The binder covers a mostly helical, acid-rich face of a tail assembly chaperone protein, where small hydrophobic side chains lie among aspartates and glutamates, together with a neighbouring loop. The binder is a nanobody (VHH), numbered sequentially along its chain rather than by an antibody scheme.

Target sequence: MDKKLLDALAAKAEQRKADKAKAKQFEVGGQMLDFVKIGHTAQLDAYEAFIEASGNVSTSLSIAAQVIYDCCPALQEPALHAALGITDPYDTVWALMSVREVNVLGQQIFAWLELLPEDENAKAEQDPAKN

Starting nanobody: QVQLQESGGGLVQAGGSLRLSCAASGSSVSFYGAGWYRQAPGKEREFVAAIRGRRFINYADSVKGRFTISRDNAKNTVYLQMNSLKPEDTAVYYCAVRRRFRRRFDYWGQGTQVTVSS

Modelled complex:
């Protein structure tokens, strides 16, 4: 293998590892909370579950709530669960967020995890003067 | 793919104890929760216990106070400690897991027989 190619691929792997470690903030219950990307295997599991849902709204929202929870360490704190009387961890999300908020944040997180296809039509409609 | 193997069943006298184990194959298995179900001859399979995450635990009323579910994530193993066993606890006990981002238990073990003699 050419050393230049090896170095380029190694650099790409390091870039992806660094991007994976980055936190991003999203709003939950009026508070800006840190979100951390879930691991590659979990991302694939979430994507596969989303495809299996086939557009079923209830199932898709359930997946969104689970991904929100898994990506947000603050929602996983035992002190929070105790304070809210949580008996199922994913109910932490429903205690703090409406269906609409879960849907919106879920889409943002899926985009952030790069699990949504690009929408070329939406890009074309951003600037009608450009035709 | 998850494969589940139960062990620890057997014959025990009423009042006795058994500890069931359920080992999940694939050291990188990611699951949200695990549970135990049982089926006596001629009856429907019934819920016994479930654990979600590390500490969210649910029991059937008939076993509450006598059975304890736990998990060891390092060993990918789920346990059911059964104390104060009664003849009506006699059944085949099945382990099941629910993968992350799924609503249903997707994988089931083959079952282990528990027989409680009076």

All structures here are computed, and each edit's effect is inferred from a model's assessment of the interface, not measured.

At the start, the nanobody's CDR3 lies against the target's helices around Asp45, Glu52, Gln66 and Asp70, while CDR2 meets the stretch from Pro78 to Pro89. Every step edits the best design so far and is compared with it.

## Step 1: Position 52

The edit is arginine 52 to tryptophan, in CDR2, where the arginine forms a salt bridge with target Asp88. Predicted binding is about the same, and the arginine stays. The tryptophan rests against target Asp88 and Pro89 and hydrogen-bonds to the backbone of Thr87, while binder Arg98 takes over the salt bridge. These gains plausibly offset the losses, which include binder Arg55's contacts.

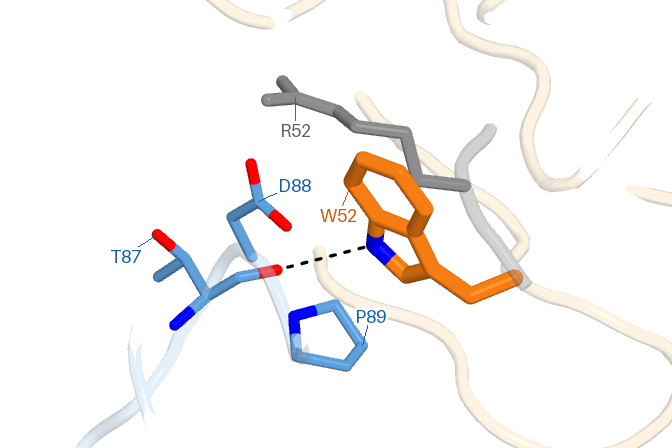
Arginine 52 to tryptophan beside target Thr87, Asp88 and Pro89, with the old side chain gray, the new one orange and target residues blue. Dashes in these pictures mark polar contacts in a single prediction; the text follows the consensus of the predictions, so the two can differ.

## Step 2: Position 101

In CDR3, the edit is phenylalanine 101 to tyrosine. The ring sits against target Ala42, Asp45, Ala46, Gln66 and Val67. This is predicted to strengthen binding and is carried forward. Tyrosine keeps that packing and adds a hydrogen bond to target Asp70, which binder Arg100 no longer bridges. The hydroxyl likely suits a largely nonpolar site with a carboxylate at its edge.

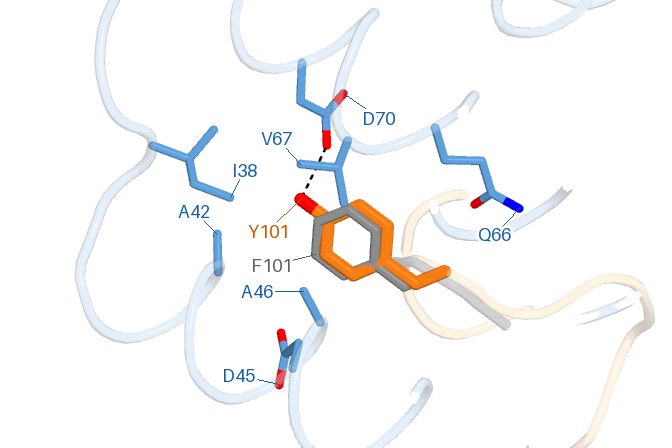
Phenylalanine 101 to tyrosine among target Ala42, Asp45, Ala46, Gln66, Val67 and Asp70.

## Step 3: Position 58

Asparagine 58 to lysine alters a CDR2 residue with no stable target contact. The prediction hardly moves, so the edit is set aside. Lysine finds no partner either.

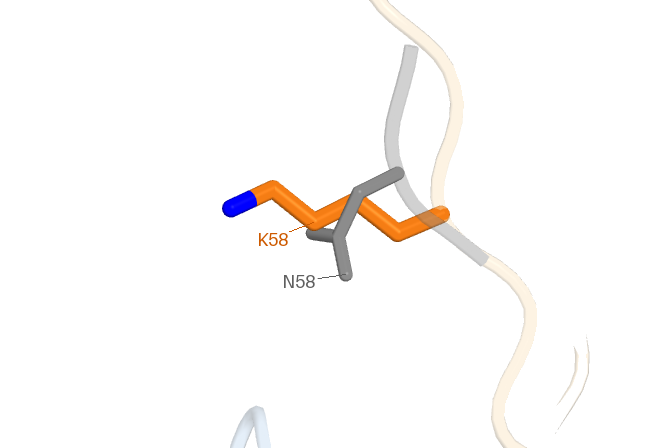
Asparagine 58 to lysine, with no target residue near enough to draw.

## Step 4: Positions 32, 100 and 103

This step combines tyrosine 32 to methionine, arginine 100 to asparagine and arginine 103 to aspartate. In CDR1, Tyr32 lies against target Pro89 and Tyr90. In CDR3, Arg100 touches target Ala42 and pairs with Asp45, while Arg103 meets target Ser58 and Ser62. The set is predicted to weaken binding greatly and is dropped. The variant cannot be placed on the target with confidence. Removing two positive charges and adding a negative one probably suits this acidic face poorly, though no single edit can be blamed.

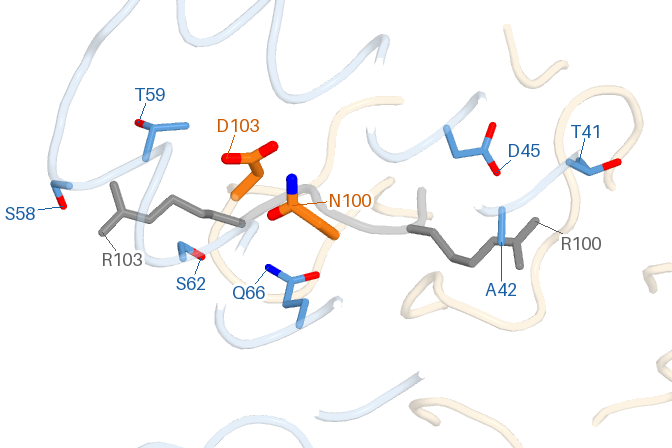
Arginine 103 to aspartate and arginine 100 to asparagine, laid onto the earlier pose near target Ala42, Asp45, Ser58 and Ser62.

## Step 5: Position 28

Serine 28 to threonine adds a methyl group to a CDR1 residue that has no lasting hold on the target. Predicted binding is essentially unchanged, and serine remains. Threonine also stays clear of the interface.

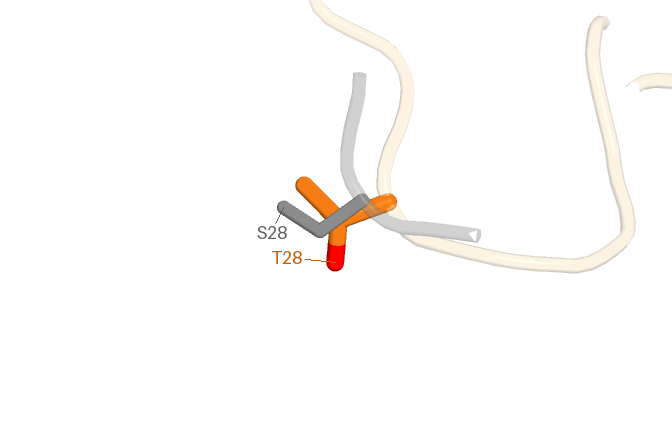
Serine 28 to threonine, with no target residue in drawing range.

## Step 6: Positions 54, 56 and 103

The edits are arginine 54 to aspartate, phenylalanine 56 to tryptophan and arginine 103 to glutamine. In CDR2, Arg54 has no regular partner, while Phe56 lies against target His81, Ile86, Thr87 and Pro89. Arg103 hydrogen-bonds to target Ser58 and touches Ser62. Together they are predicted to strengthen binding, and all are kept.

Trp56 extends the packing to target Asp88, Gln103 hydrogen-bonds to target Ser62, and binder Asp54 remains free. Binder Arg102 also gains a salt bridge with target Glu48. The larger ring may cover the loop better, but the credit cannot be divided. Evidently, not every arginine is needed.

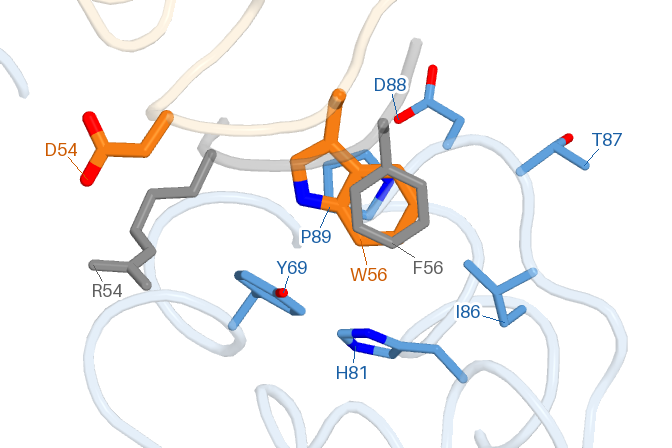
Phenylalanine 56 to tryptophan and arginine 54 to aspartate, with target His81, Ile86, Thr87, Asp88 and Pro89.

## Step 7: Positions 29 and 31

Valine 29 to serine and phenylalanine 31 to isoleucine replace CDR1 residues that make no consistent target contact. The pair is predicted to strengthen binding and joins the best design so far. Ser29 hydrogen-bonds to target Glu48, while Ile31 stays out of contact. A hydroxyl may suit this acidic edge better than valine does, although neither edit is tried alone.

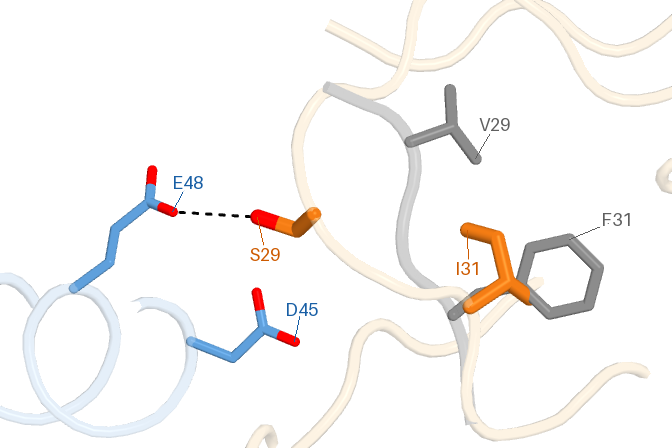
Valine 29 to serine and phenylalanine 31 to isoleucine near target Asp45 and Glu48, with the old binder laid onto the new pose.

## Step 8: Position 58

Asparagine 58 to lysine is applied to the updated design, where the asparagine still lacks a firm contact. Here it is predicted to weaken binding, and it is discarded. Lysine gains nothing, binder Ser29 and Ser30 lose their hydrogen bonds to target Glu48 and Asp45, and binder Trp56 leaves target His81. The effect seems indirect and, given step 3, dependent on the surrounding sequence.

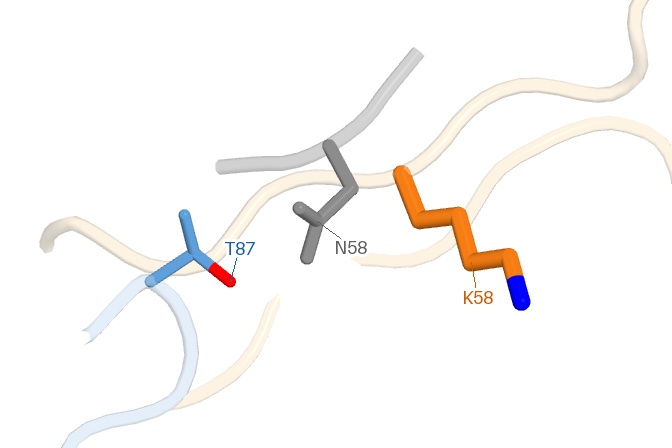
Asparagine 58 to lysine near target Thr87.

## Step 9: Position 100

Arginine 100 to glutamate reverses the charge of a CDR3 residue that lies against target Ala42 and forms a salt bridge with Asp45. The edit is predicted to weaken binding sharply, so arginine stays. No reliable pose emerges. Glutamate would put a negative charge near target Asp45 and Asp70, so lost attraction and added repulsion are the likely causes. Step 4, which also removes this arginine, is consistent with that.

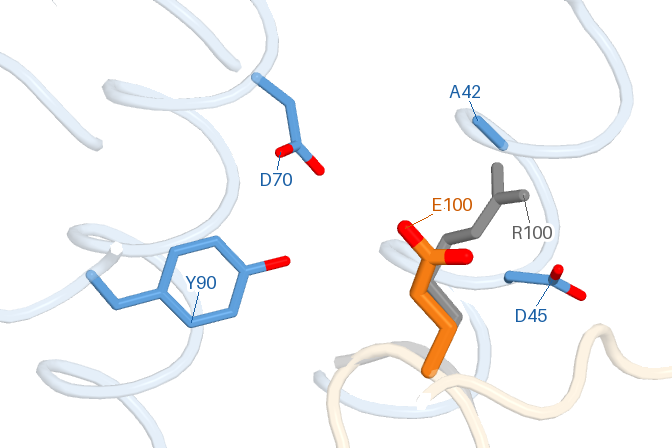
Arginine 100 to glutamate with target Ala42, Asp45, Asp70 and Tyr90.

## Step 10: Positions 28 and 58

Serine 28 to threonine is paired with asparagine 58 to lysine; neither old residue engages the target steadily. The combination is predicted to weaken binding and is not kept. The new residues find no partners, and binder Ser29 and Ser30 again lose their hydrogen bonds. The resemblance to step 8 suggests that lysine could account for this.

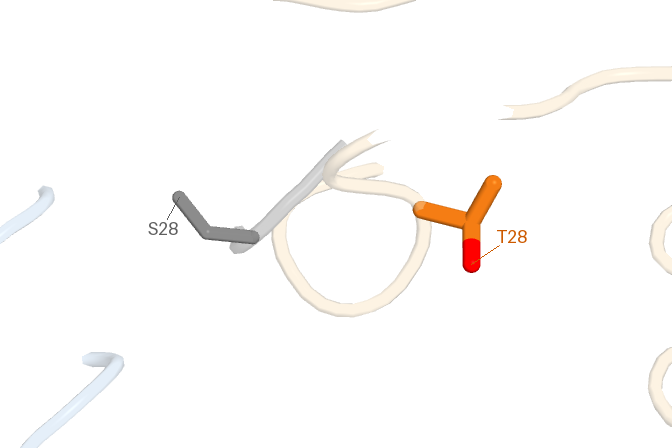
Serine 28 to threonine, with the old binder laid onto the new pose and no target residue close enough to draw.

## Step 11: Position 30

Serine 30 to histidine changes a CDR1 residue that hydrogen-bonds to target Asp45. Binding is predicted to stay level, and serine is retained. Histidine preserves the bond and also touches target Thr41, suggesting that either donor serves and the extra contact adds little.

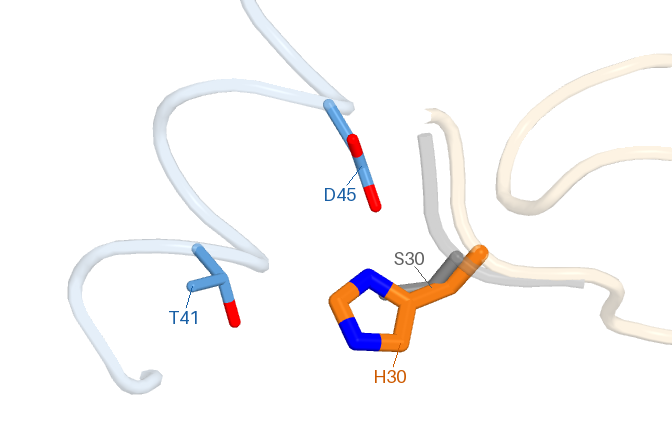
Serine 30 to histidine beside target Thr41 and Asp45.

## Step 12: Position 56

Tryptophan 56 to methionine replaces the ring spanning target His81, Ile86, Thr87, Asp88 and Pro89. This is predicted to weaken binding, and tryptophan stays. Methionine keeps the contacts with target Ile86, Thr87 and Pro89 but misses His81 and Asp88. A slim, flexible chain probably covers this patch less well than a broad ring.

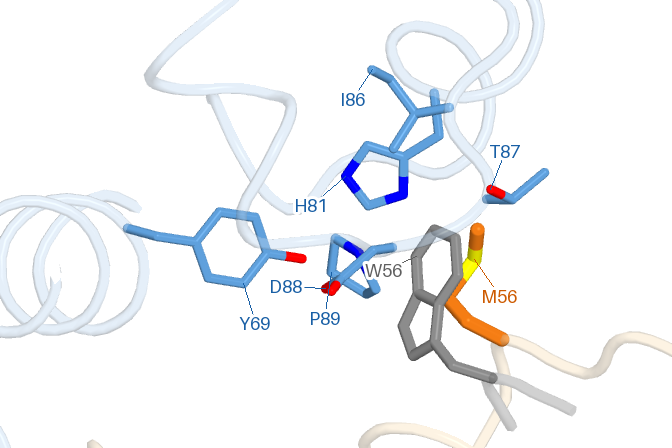
Tryptophan 56 to methionine against target His81, Ile86, Thr87, Asp88 and Pro89.

## Step 13: Positions 29, 30 and 98

The edits are serine 29 to aspartate, serine 30 to isoleucine and arginine 98 to lysine. The serines hydrogen-bond to target Glu48 and Asp45 respectively, while Arg98, in CDR3, only grazes target Gln66 and Tyr90. The three are predicted to weaken binding and are left behind. Asp29 hydrogen-bonds to target Thr41 instead, Ile30 merely rests against target Asp45, and Lys98 has no stable contact. Losing donors to the target's acids is a plausible cause, though the edits are not separated.

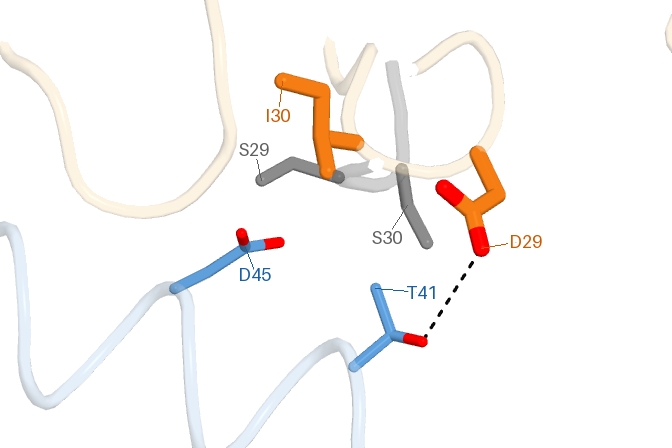
Serine 29 to aspartate and serine 30 to isoleucine near target Thr41 and Asp45, with the old binder laid onto the new pose.

## Step 14: Positions 32 and 101

Tyrosine 32 to methionine comes with tyrosine 101 to phenylalanine. Tyr32 touches target Tyr90, and Tyr101 sits between the target's helices, hydrogen-bonded to Asp70. The pair is predicted to weaken binding, so both tyrosines remain. Met32 only brushes target Tyr90. Phe101 loses the bond to target Asp70, and binder Arg100 shifts there from Asp45. This mirrors step 2 and supports a role for the hydroxyl, though methionine may contribute.

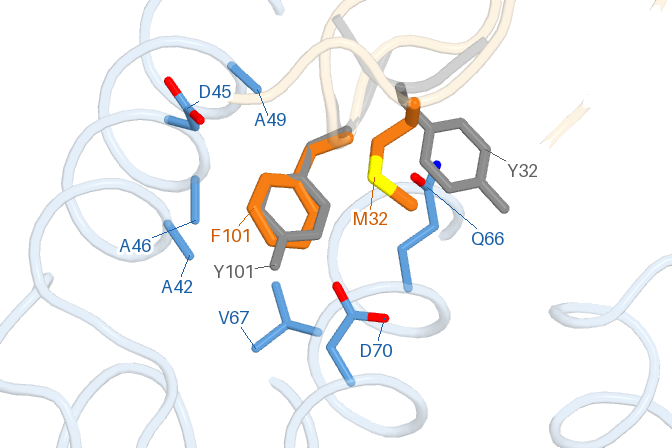
Tyrosine 101 to phenylalanine and tyrosine 32 to methionine, with target Ala42, Asp45, Gln66, Val67 and Asp70.

## Step 15: Position 34

Alanine 34 to methionine enlarges a CDR1 residue with no settled target contact. It is predicted to strengthen binding and is carried forward. Methionine does not engage the target either, but binder Arg102 gains a backbone hydrogen bond to target Gln66. Better packing within the nanobody might support its loops, though the contacts do not establish this.

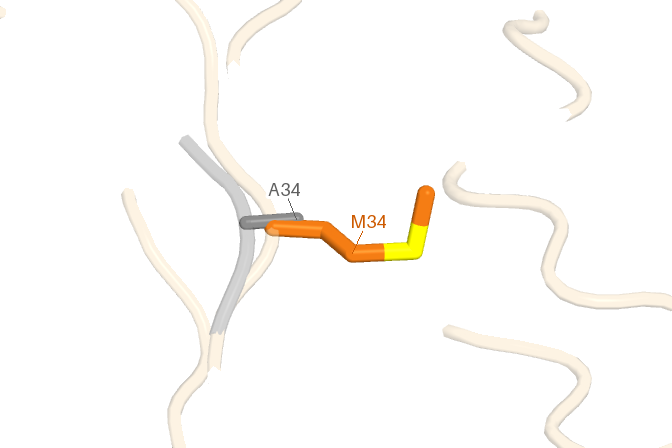
Alanine 34 to methionine, with no target residue near enough to show.

## Step 16: Positions 28, 33 and 58

This step joins serine 28 to threonine, glycine 33 to alanine and asparagine 58 to lysine. Of the old residues, only Asn58 reaches the target, lightly touching Thr87. The set is predicted to weaken binding substantially and is dropped. None of the new residues makes a stable contact, and hydrogen bonds are lost from binder Ser30's backbone, Arg55 and Arg102. Alanine may crowd or strain a position suited to glycine, but it is never tried alone.

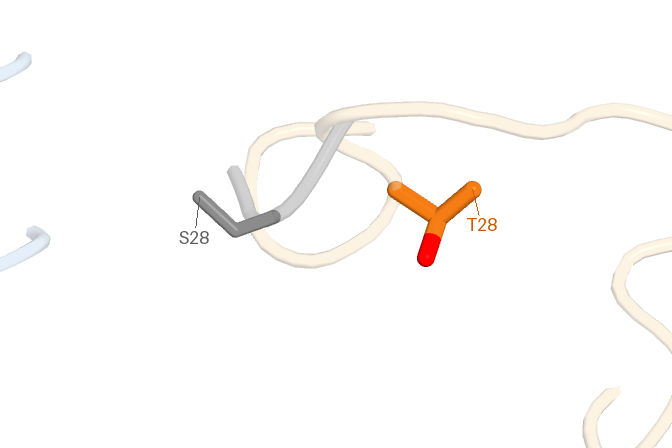
Serine 28 to threonine, with the old binder laid onto the new pose and no target residue in range.

## Step 17: Position 52

Arginine 52 to threonine shortens the CDR2 side chain that pairs with target Asp88. The edit is predicted to weaken binding, and arginine stays. Threonine makes no lasting contact. Since tryptophan is tolerated in step 1, reaching the target's loop seems to matter more than the charge itself.

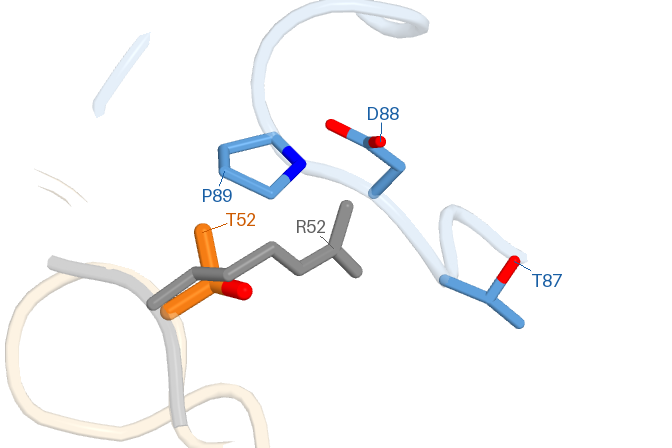
Arginine 52 to threonine near target Thr87, Asp88 and Pro89.

## What this target favors

The best design overall comes from step 15 and is predicted to bind far more strongly than the start, with a confidently modelled interface. It differs from the start by Ser29, Ile31, Met34, Asp54, Trp56, Tyr101 and Gln103.

Final nanobody: QVQLQESGGGLVQAGGSLRLSCAASGSSSSIYGMGWYRQAPGKEREFVAAIRGDRWINYADSVKGRFTISRDNAKNTVYLQMNSLKPEDTAVYYCAVRRRYRQRFDYWGQGTQVTVSS

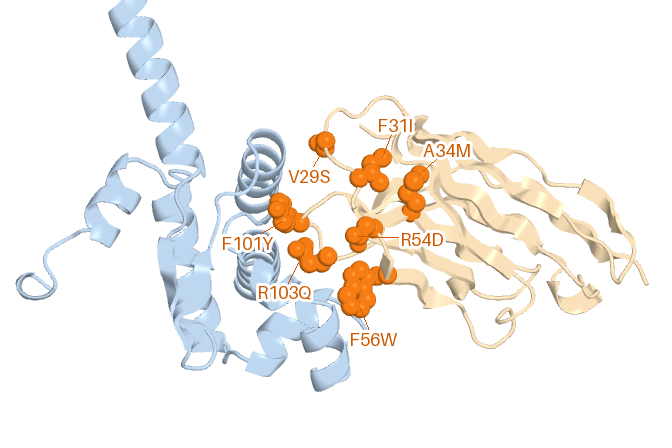
The whole final complex, with the target pale blue, the binder pale orange and side chains that differ from the start as orange spheres.

On the helical face, the predictions favor positive charges and hydrogen-bond donors aimed at the target's acids. Binder Arg100 pairs with target Asp45, and binder Arg99 and Arg102 with target Glu52. Position 101 prefers tyrosine, which packs against target Ala42, Ala46 and Val67 while bonding to Asp70. Around these, serine or histidine at binder position 30 serves target Asp45, and binder Gln103 meets target Ser62.

At the target's loop, the predictions favor a broad aromatic side chain at binder position 56 and one at 52 long enough to reach target Asp88. Away from the interface, they prefer methionine to alanine at binder position 34. They argue most strongly against an acid at binder position 100, and also against a short residue at 52, methionine at 56 and, in the later designs, lysine at 58.